# Antibody Mutations Against a RelE/ParE Toxin

The target is a type II toxin-antitoxin system RelE/ParE family toxin from the Parcubacteria group.

Target sequence: MDKIKKFLRKRTQKEKEILLGILGLLEKREFFGLQIKKLRGTSYYRVRHGRFRIIFWYNKNNDFEVEKIEYRKESTYKDL

Starting antibody Fv, numbered sequentially along each chain: VH: QVQLLESGAVLARPGTSVKISCKASGFTDKEYVEHWVKQRPGQGLEWIGGNQNVEDRTMYDPKFQGRVTITADTSTSTVFMELSSLRSEDTAVYYCARLGEDSHLYWGQGTLVTVSS VL: DIQMTQSPSSLSASVGDRVTITCKASQDIRFLLSWYQQKPEKAPKSLIYYSYLLPDGVPSRFSGSGSGTDYTLTISSLQPEDFATYYCLQYKKTPLTFGGGTKVEIK

This is the structural model for those sequences.
């Protein structure tokens, strides 16, 4: 939790709004506009959208949880 | 290079059904998000529905609910759209589209369906 | 459902002009909007996703901007090959909905 809050403090207001839009879709499991993979052998998913990469999962109560958020500067359209 | 190839044009009578195929090639991810889009002659684009295998969900625009079925055959990398109870206003080009790894939405060439008496 | 109002429905411009096309959503779509170009008798092709990101291969004269409900596609210097119809698409909420289209004609 502190890592996510610390990450958000480093983002511009526009970047925060972008991230919140993506997180809203993930919380509702709305995947029709997002490039999502299941990470093999785990309960995690990865989404790439714009410069953001998000690792997330749904716990036993079906609650949406974020494991990791990365932001990539420049050349953000490529896989790493 | 990624490619979507749709089945050929169809001439159909009212009240019948049509099933259009969309074969994908060159995509490296096994996860997919696929869409179907209608365009009447001289008109704009209209979303029909989509299918994604991350959660095995299919969604339809309510305007098509009950007449359209989207299915997939992963062994052949092919997605299908079947439209039943055809009417004259179903005369249109039907596109499949799929979200690629590079965030492009890739489109098939379109399938003309003509419904006439 | 989210309604997308695209304007203008058509426009005429000269080569070299700056062209602006707008889409207004009936509710906040949080940048979850893409733009497509369609030439006559051809399938649409991607121009912009996430309101402002240009995929590789799209000319830099195309740009996107906006937030909330109001989004804009700009062509900074219109070229003869830009004669086409342009569509926005919101992907915040199903059913996905297109704008009505903007036909760009070269004078």
């Amino acid at each position: 939790m502190d890592k996510i809050k610390k990450f958000l403090r480093k983002r511009t207001q526009k970047e925060k709004e972008i991230l919140l839009g993506i997180l809203g879709l993930l919380e509702k499991r709305e995947f029709f506009g997002l490039q999502i993979k299941k990470l093999r052998g785990t309960s995690y998913y990865r989404v790439r959208h714009g410069r953001f990469r998000i690792i997330f999962w749904y716990n036993k109560n079906n609650d949406f949880e974020v494991e990791k958020i990365e932001y990539r500067k420049e050349s953000t359209y490529k896989d790493l | 290079q990624v490619q979507l190839l749709e089945s050929g044009a169809v001439l159909a009578r009212p009240g019948t059904s049509v099933k259009i195929s969309c074969k994908a090639s060159g995509f490296t991810d096994k996860e997919y998000v696929e869409h179907w889009v209608k365009q009447r002659p001289g008109q704009g684009l209209e979303w029909i529905g989509g299918n994604q295998n991350v959660e095995d969900r299919t969604m339809y625009d309510p305007k098509f609910q009950g007449r359209v079925t989207i299915t997939a055959d992963t062994s052949t990398s092919t997605v299908f759209m079947e439209l039943s109870s055809l009417r004259s206003e179903d005369t249109a080009v039907y596109y499949c589209a799929r979200l690629g790894e590079d965030s492009h939405l890739y489109w098939g060439q379109g399938t003309l369906v003509t419904v006439s008496s | 459902d989210i309604q997308m109002t695209q304007s203008p429905s058509s426009l005429s411009a000269s080569v070299g002009d700056r062209v602006t096309i707008t889409c207004k959503a009936s509710q906040d779509i949080r940048f979850l909007l893409s733009w497509y170009q369609q030439k006559p008798e051809k399938a649409p092709k991607s121009l912009i996703y996430y309101s402002y990101l240009l995929p590789d291969g799209v000319p830099s004269r195309f740009s996107g901007s906006g937030s909330g409900t109001d989004y804009t596609l700009t062509i900074s210097s219109l070229q003869p090959e830009d004669f086409a119809t342009y569509y926005c698409l919101q992907y915040k909420k199903t059913p996905l909905t297109f704008g009505g289209g903007t036909k760009v004609e070269i004078k």

All structures and binding effects here are predicted by computer, not measured in a laboratory.

## Step 1: heavy D to T at position 102, light K to Y at position 92

In the third binding loops (CDR3), heavy D102 grazes target Q35 and light K92 grazes target L25. Is there any binding penalty?

Prediction: None; it's a bonus. Both mutations enter the template, the best design so far. Heavy T102 makes no lasting contact, while light Y92 packs against target L25. A ring probably suits that greasy helix residue better than a charge, though either mutation could be responsible.

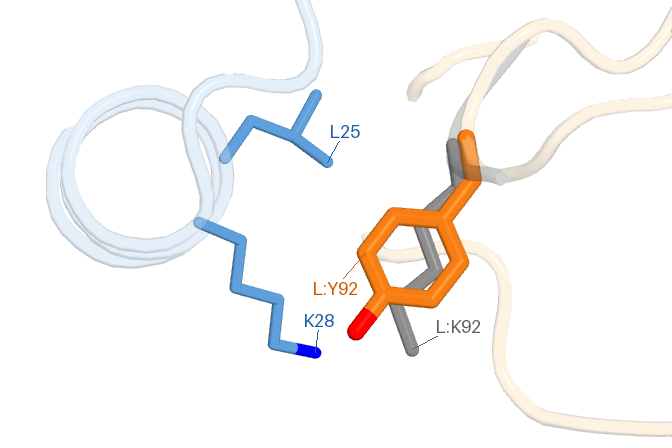
Light K to Y at position 92 is shown with target L25 and K28 (old side chain gray, new orange, target blue). Each close-up shows one of several predicted models, with close polar atoms joined by dashes; the text goes by what most predictions agree on, which may be fewer bonds.

## Step 2: heavy E to D at position 31, Q to L at 52, S to T at 103

Heavy E31 lies along target Q35 to K38, heavy Q52 touches target F32, and heavy S103 hydrogen-bonds to target Q35's backbone. Gain, loss or neutral?

Prediction: Loss, and as after any step without a gain, the template stays unchanged. Heavy L52 adds target F31, but heavy D31 lets go of target Q35 and I36, and heavy T103 loses its bond. Aspartate may be too short.

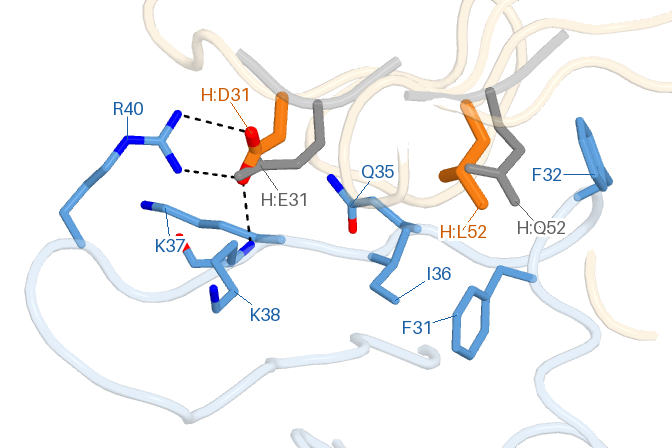
Heavy E to D at position 31 and Q to L at 52 appear with target F31, F32 and Q35 to K38.

## Step 3: heavy Y to N at position 32, V to A at 54; light T to F at 94

Heavy Y32 brushes target Q35, heavy V54 rests on target F31, I36 and Y45, and light T94 on target F32. Is binding up, down or flat?

Prediction: Far down. Heavy N32 bonds to target R48, heavy A54 packs only against target I36, and light F94 stays on target F32. The antibody shifts position, obscuring the cause.

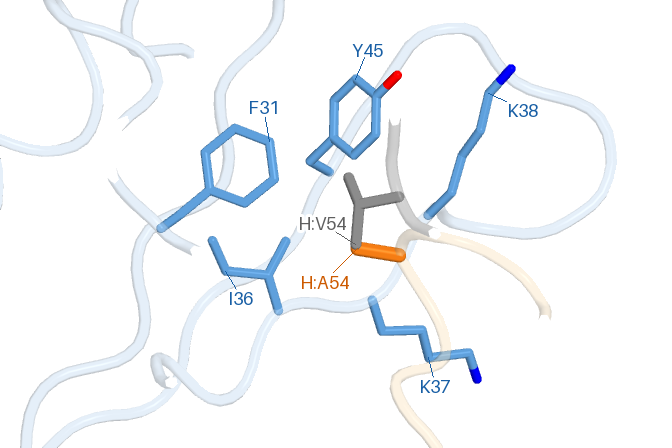
Heavy V to A at position 54 appears with target F31, I36 and Y45.

## Step 4: heavy V to F at position 33, E to W at 55, S to Q at 103

Heavy V33 touches target F32, heavy E55 salt-bridges target R29, and heavy S103 holds target Q35's backbone. Does binding pay a price?

Prediction: Yes, a penalty. Heavy W55 covers target F31, I36, Y45 and Y58, and heavy Q103 meets target R48. Heavy F33 adds target G33, but its bulk may crowd its neighbors: heavy H35 and Q52 stop packing against target F32.

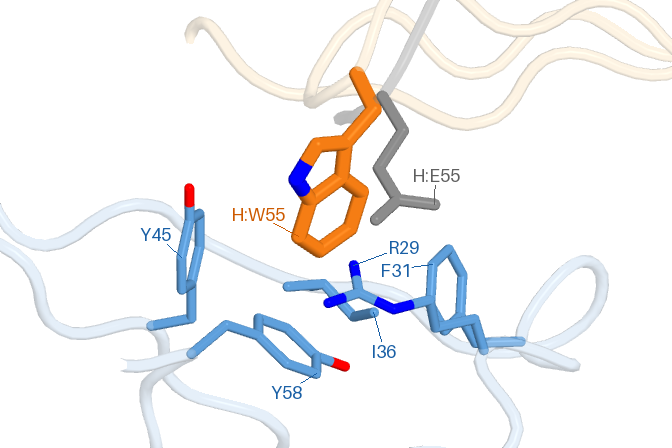
Heavy E to W at position 55 appears with target R29, F31, I36, Y45 and Y58.

## Step 5: heavy L to S at position 99; light Y to W at 50, Y to F at 91

Heavy L99 covers target G33 to Q35. Light Y50 touches target I22, L34, R48 and H49, and light Y91 target G33. How would you label this variant?

Prediction: A loss. Light W50 adds target I18 and light F91 keeps its contact, but heavy S99 disengages. Serine is probably too small to fill leucine's place.

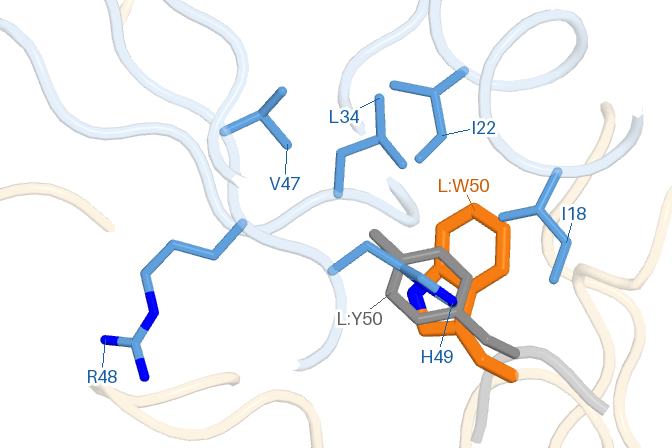
Light Y to W at position 50 appears with target I18, I22, L34 and H49.

## Step 6: heavy E to D at position 31; light L to F at 32, Y to H at 92

Heavy E31 spans target Q35 to K38, while light L32 and Y92 share target L25. Which way does binding move?

Prediction: Down. Light F32 adds target G21 and I22, but light H92 only skims target L25, and heavy D31 retains just target K37 and K38. Those retreats may outweigh the added packing.

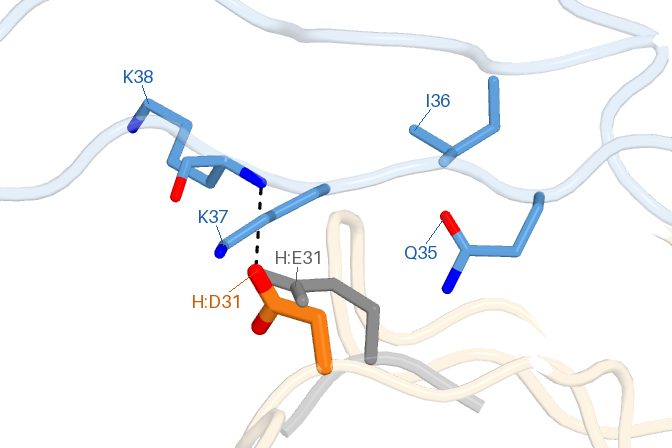
Heavy E to D at position 31 appears with target Q35 to K38.

## Step 7: heavy E to D at position 31, R to K at 57; light Y to H at 92

Heavy E31 follows target Q35 to K38, and light Y92 touches target L25. Heavy R57 bonds to target R29's backbone and leans on target F32. Any penalty?

Prediction: Yes. Heavy D31 gains a salt bridge to target R40 but drops target Q35 and I36, while heavy K57 and light H92 hardly engage. Lysine keeps arginine's charge but lacks its flat tip, which may matter here.

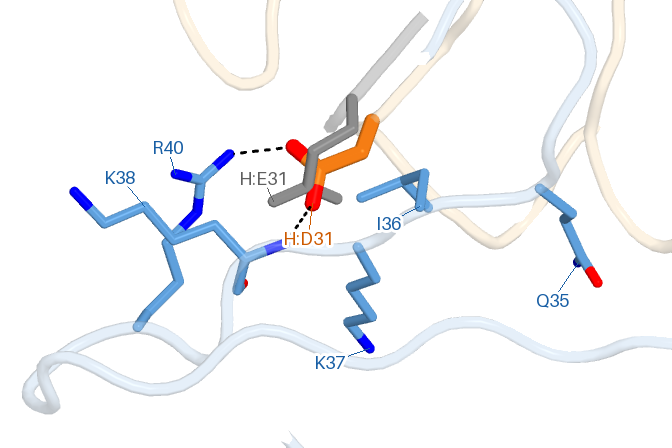
Heavy E to D at position 31 appears with target Q35 to K38 and R40.

## Step 8: heavy E to T at position 31, G to I at 50

Heavy E31 grips target Q35 to K38, and heavy G50 sits just beside target F32. Gain, loss or neutral?

Prediction: A large loss. Heavy I50 packs against target F32, but heavy T31 nearly leaves its stretch. Threonine likely lacks the reach and charge for this lysine-rich loop, and isoleucine may crowd a tight space.

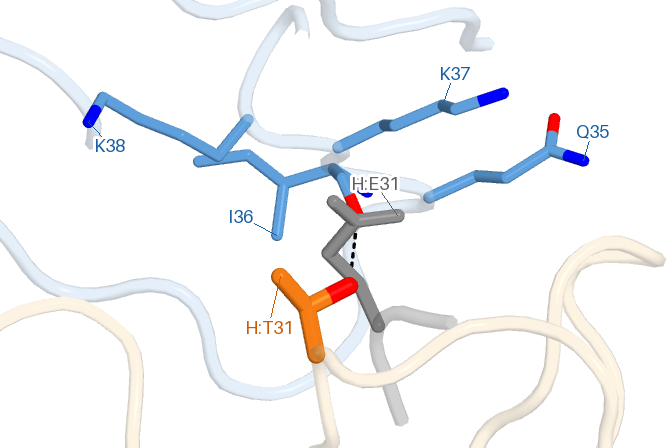
Heavy E to T at position 31 appears with target Q35 to K38.

## Step 9: heavy G to V at position 50, N to L at 51, L to M at 99

Heavy G50 and N51 graze target F32, and heavy L99 covers target G33 to Q35. Up, down or flat?

Prediction: Down. Heavy M99 keeps leucine's partners and heavy L51 has none. Heavy V50 meets target F32 as heavy V33 and H35 stop packing there, again suggesting little spare room.

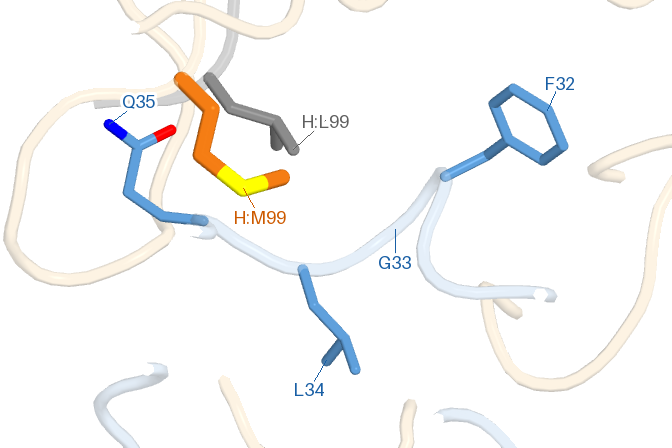
Heavy L to M at position 99 appears with target F32 to Q35.

## Step 10: light F to T at position 31, Y to F at 91, L to F at 96

Light F31 lies on target K14, E17 and I18. Light Y91 touches target G33, and light L96 brushes target F32. Does this cost any binding?

Prediction: No real penalty, and no bonus either, so the template stands. Light T31 largely withdraws, light F91 holds its place, and light F96 packs against target F32 and G33. The changes may cancel.

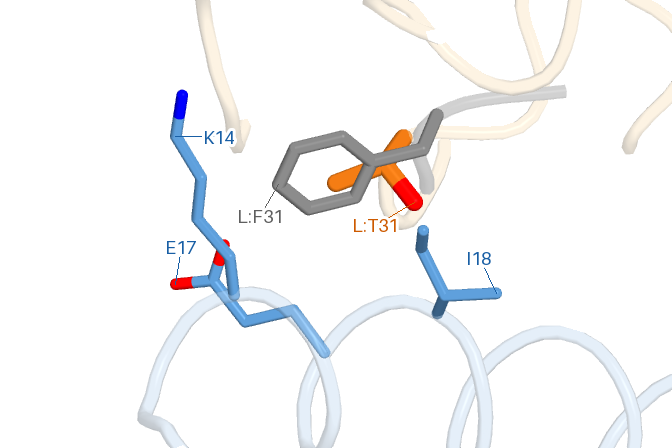
Light F to T at position 31 appears with target K14, E17 and I18.

## Step 11: heavy D to L at position 29, L to Y at 99; light Y to N at 52

Heavy D29 salt-bridges target K37, and heavy L99 covers target G33 to Q35. Light Y52 touches target K14 and I18 and hydrogen-bonds to target H49. Which label fits?

Prediction: A large loss. Heavy Y99 adds a bond to target G33's backbone, but heavy L29 and light N52 lose almost all contact. Giving up a charge pair and an aromatic contact together is probably costly.

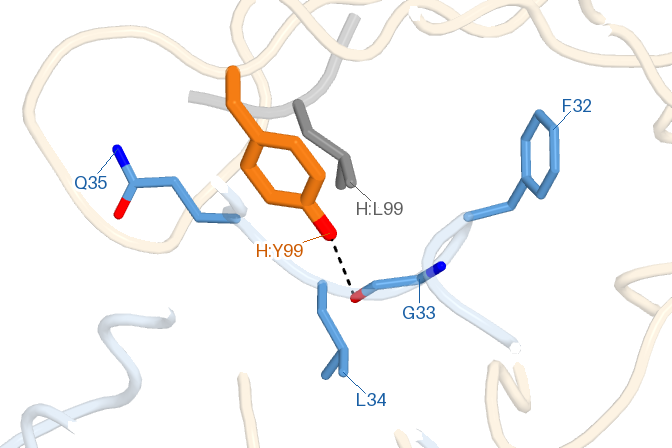
Heavy L to Y at position 99 appears with target F32 to Q35.

## Step 12: heavy L to M at position 99, S to Y at 103; light Y to F at 52

Heavy L99 and S103 both meet target Q35, and light Y52 bonds to target H49. Where does binding go?

Prediction: Far down. Heavy Y103 spreads over target L34, Q35, R48 and H49, while heavy M99 keeps only target G33 and light F52 loses target H49. The new tyrosine may displace more useful contacts.

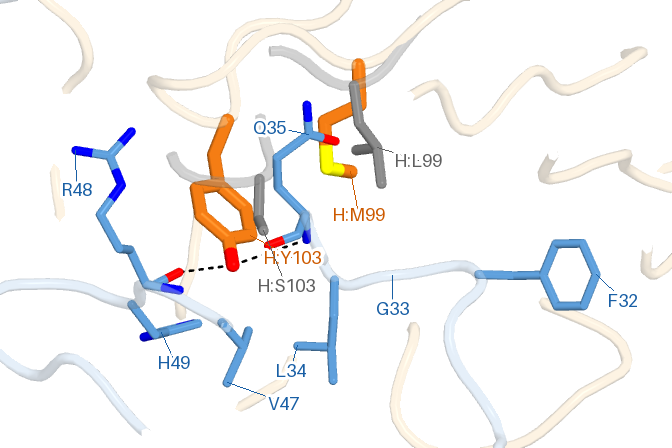
Heavy S to Y at position 103 and L to M at 99 appear with target L34, Q35, R48 and H49.

## Step 13: heavy Q to V at position 52, light L to F at position 32

Heavy Q52 touches target F32, and light L32 touches target L25. Is there a penalty?

Prediction: Yes. Heavy V52 adds target F31, and light F32 adds target G21, I22 and H49. Heavy E31 slips off target Q35 and I36, but the contacts give no clear explanation.

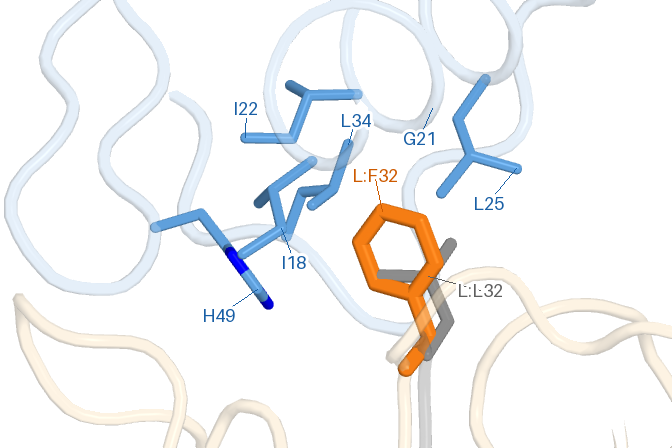
Light L to F at position 32 appears with target G21, I22, L25 and H49.

## Step 14: heavy E to D at position 31, G to A at 100; light L to F at 32

Heavy E31 spans target Q35 to K38, heavy G100 grazes target Q35, and light L32 touches target L25. Gain, loss or neutral?

Prediction: Loss. Heavy D31 drops target I36, heavy A100 adds nothing, and light F32 again spreads out. The shorter acid and larger ring are both recurring suspects, though neither is tested alone.

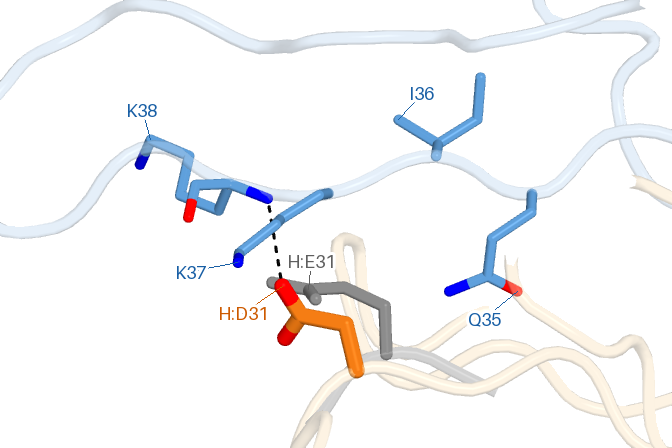
Heavy E to D at position 31 appears with target Q35 to K38.

## Step 15: heavy V to S at position 33; light R to Y at 30, L to P at 32

Heavy V33 rests on target F32, light R30 on target G21, and light L32 on target L25. Does binding rise, fall or hold?

Prediction: It falls. Heavy S33 adds a bond to target F32's backbone, light Y30 loosens, and light P32 keeps its partner. Heavy E31 loses its backbone bonds, perhaps because proline or serine changes how the loops sit.

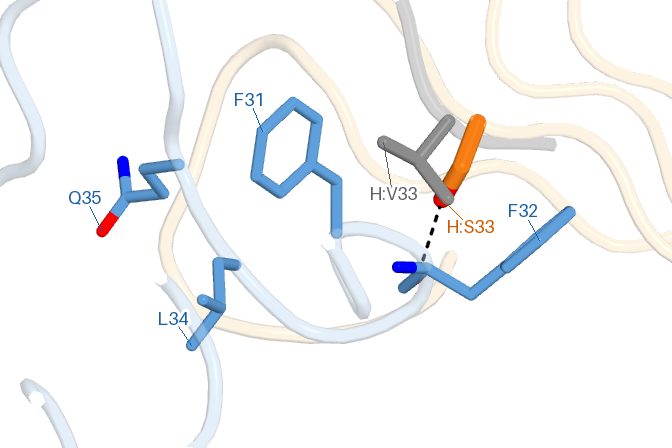
Heavy V to S at position 33 appears with target F31, F32, L34 and Q35.

## Step 16: heavy L to V at position 99, light R to N at position 30

Heavy L99 covers target G33 to Q35, and light R30 touches target G21. Does binding suffer?

Prediction: It does. Heavy V99 misses target G33, light N30 only skims the helix, and heavy E31 again loses its backbone bonds. Leucine's particular shape may seat the central loop best.

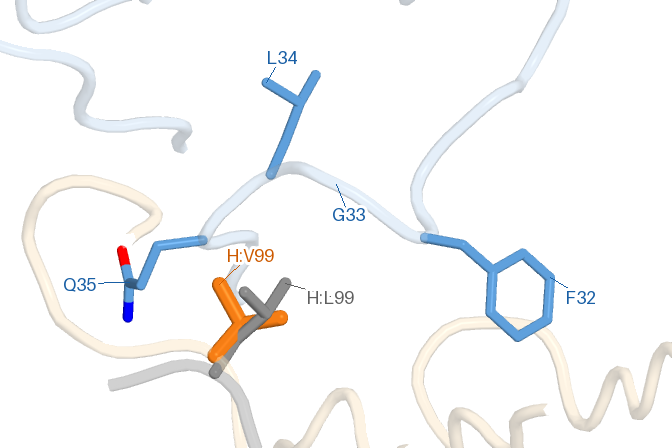
Heavy L to V at position 99 appears with target F32 to Q35.

## Step 17: heavy V to A at position 54, E to F at 55; light Y to L at 91

Heavy V54 touches target F31, I36 and Y45, heavy E55 salt-bridges target R29, and light Y91 touches target G33. What label would you give?

Prediction: Gain, and all three mutations enter the template. Heavy A54 recedes as heavy F55 covers target F31, I36, Y45 and Y58; light L91 keeps target G33. Alanine may make room for a ring on this hydrophobic patch, a pairing absent from steps 3 and 4.

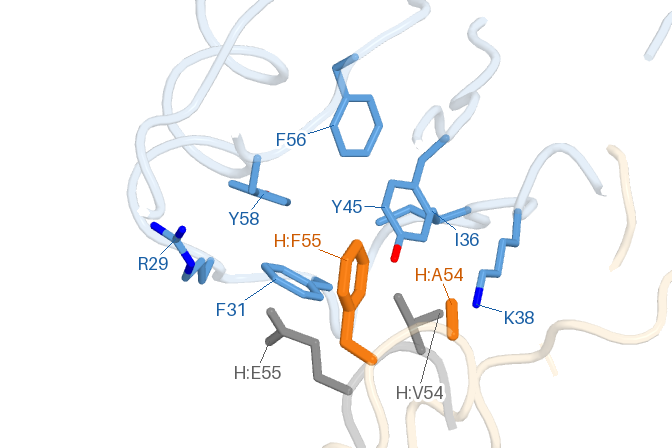
Heavy E to F at position 55 and V to A at 54 appear with target F31, I36, Y45 and Y58.

## Step 18: heavy V to T at position 33, Q to V at 52; light Y to W at 50

Heavy V33 touches target F32, heavy Q52 now touches target F31 and F32, and light Y50 target I22 and H49. Up, down or flat?

Prediction: Up, and the template takes all three. Heavy T33 keeps its packing and adds hydrogen bonds to target L34's backbone and to target Q35. Heavy V52 keeps both rings, and light W50 adds target I18. Those two also appear in losing steps, so context may matter, as may threonine's valine-like shape with a hydroxyl.

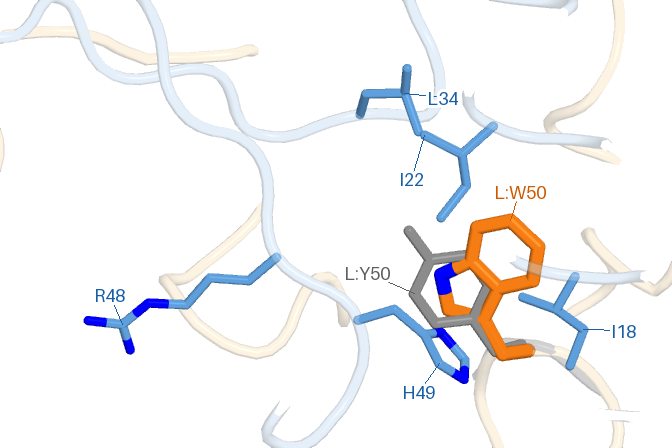
Light Y to W at position 50 appears with target I18, I22 and H49.

## What the target wants

The best design combines steps 1, 17 and 18, and is predicted to bind far better than the start, with a confidently modelled interface.

Final sequence: VH: QVQLLESGAVLARPGTSVKISCKASGFTDKEYTEHWVKQRPGQGLEWIGGNVNAFDRTMYDPKFQGRVTITADTSTSTVFMELSSLRSEDTAVYYCARLGETSHLYWGQGTLVTVSS VL: DIQMTQSPSSLSASVGDRVTITCKASQDIRFLLSWYQQKPEKAPKSLIYWSYLLPDGVPSRFSGSGSGTDYTLTISSLQPEDFATYYCLQLYKTPLTFGGGTKVEIK

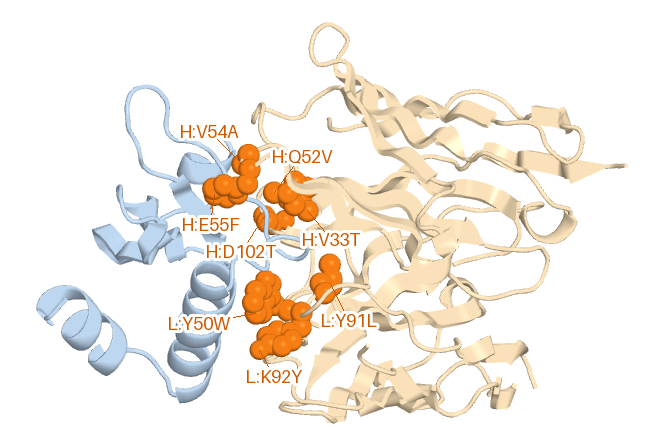
The final complex shows the target in pale blue, the binder in pale orange and the changed side chains as orange spheres.

The predictions favor a close wrap around the target's F31 to K38 loop. Heavy T33, H35, V52, R57 and M59 and light T94 surround target F32, while heavy L99 and light L91 cover target G33. Beside them, an aromatic heavy F55, paired with a small heavy A54, covers target F31, I36, Y45, F56 and Y58.

They also favor acids facing the target's basic residues: heavy D29 at K37 and R46, heavy E31 at K38 and R40, and heavy E101 at R48. The target helix suits rings, with light W50 and Y52 around target I18 and light Y92 on target L25.

Although no mutation is tested alone, the predictions argue against shortening heavy E31, replacing heavy L99 or light Y52, enlarging heavy G50 or S103, and placing phenylalanine at heavy 33 or light 32. Extra contacts seem to help only when the surrounding fit survives.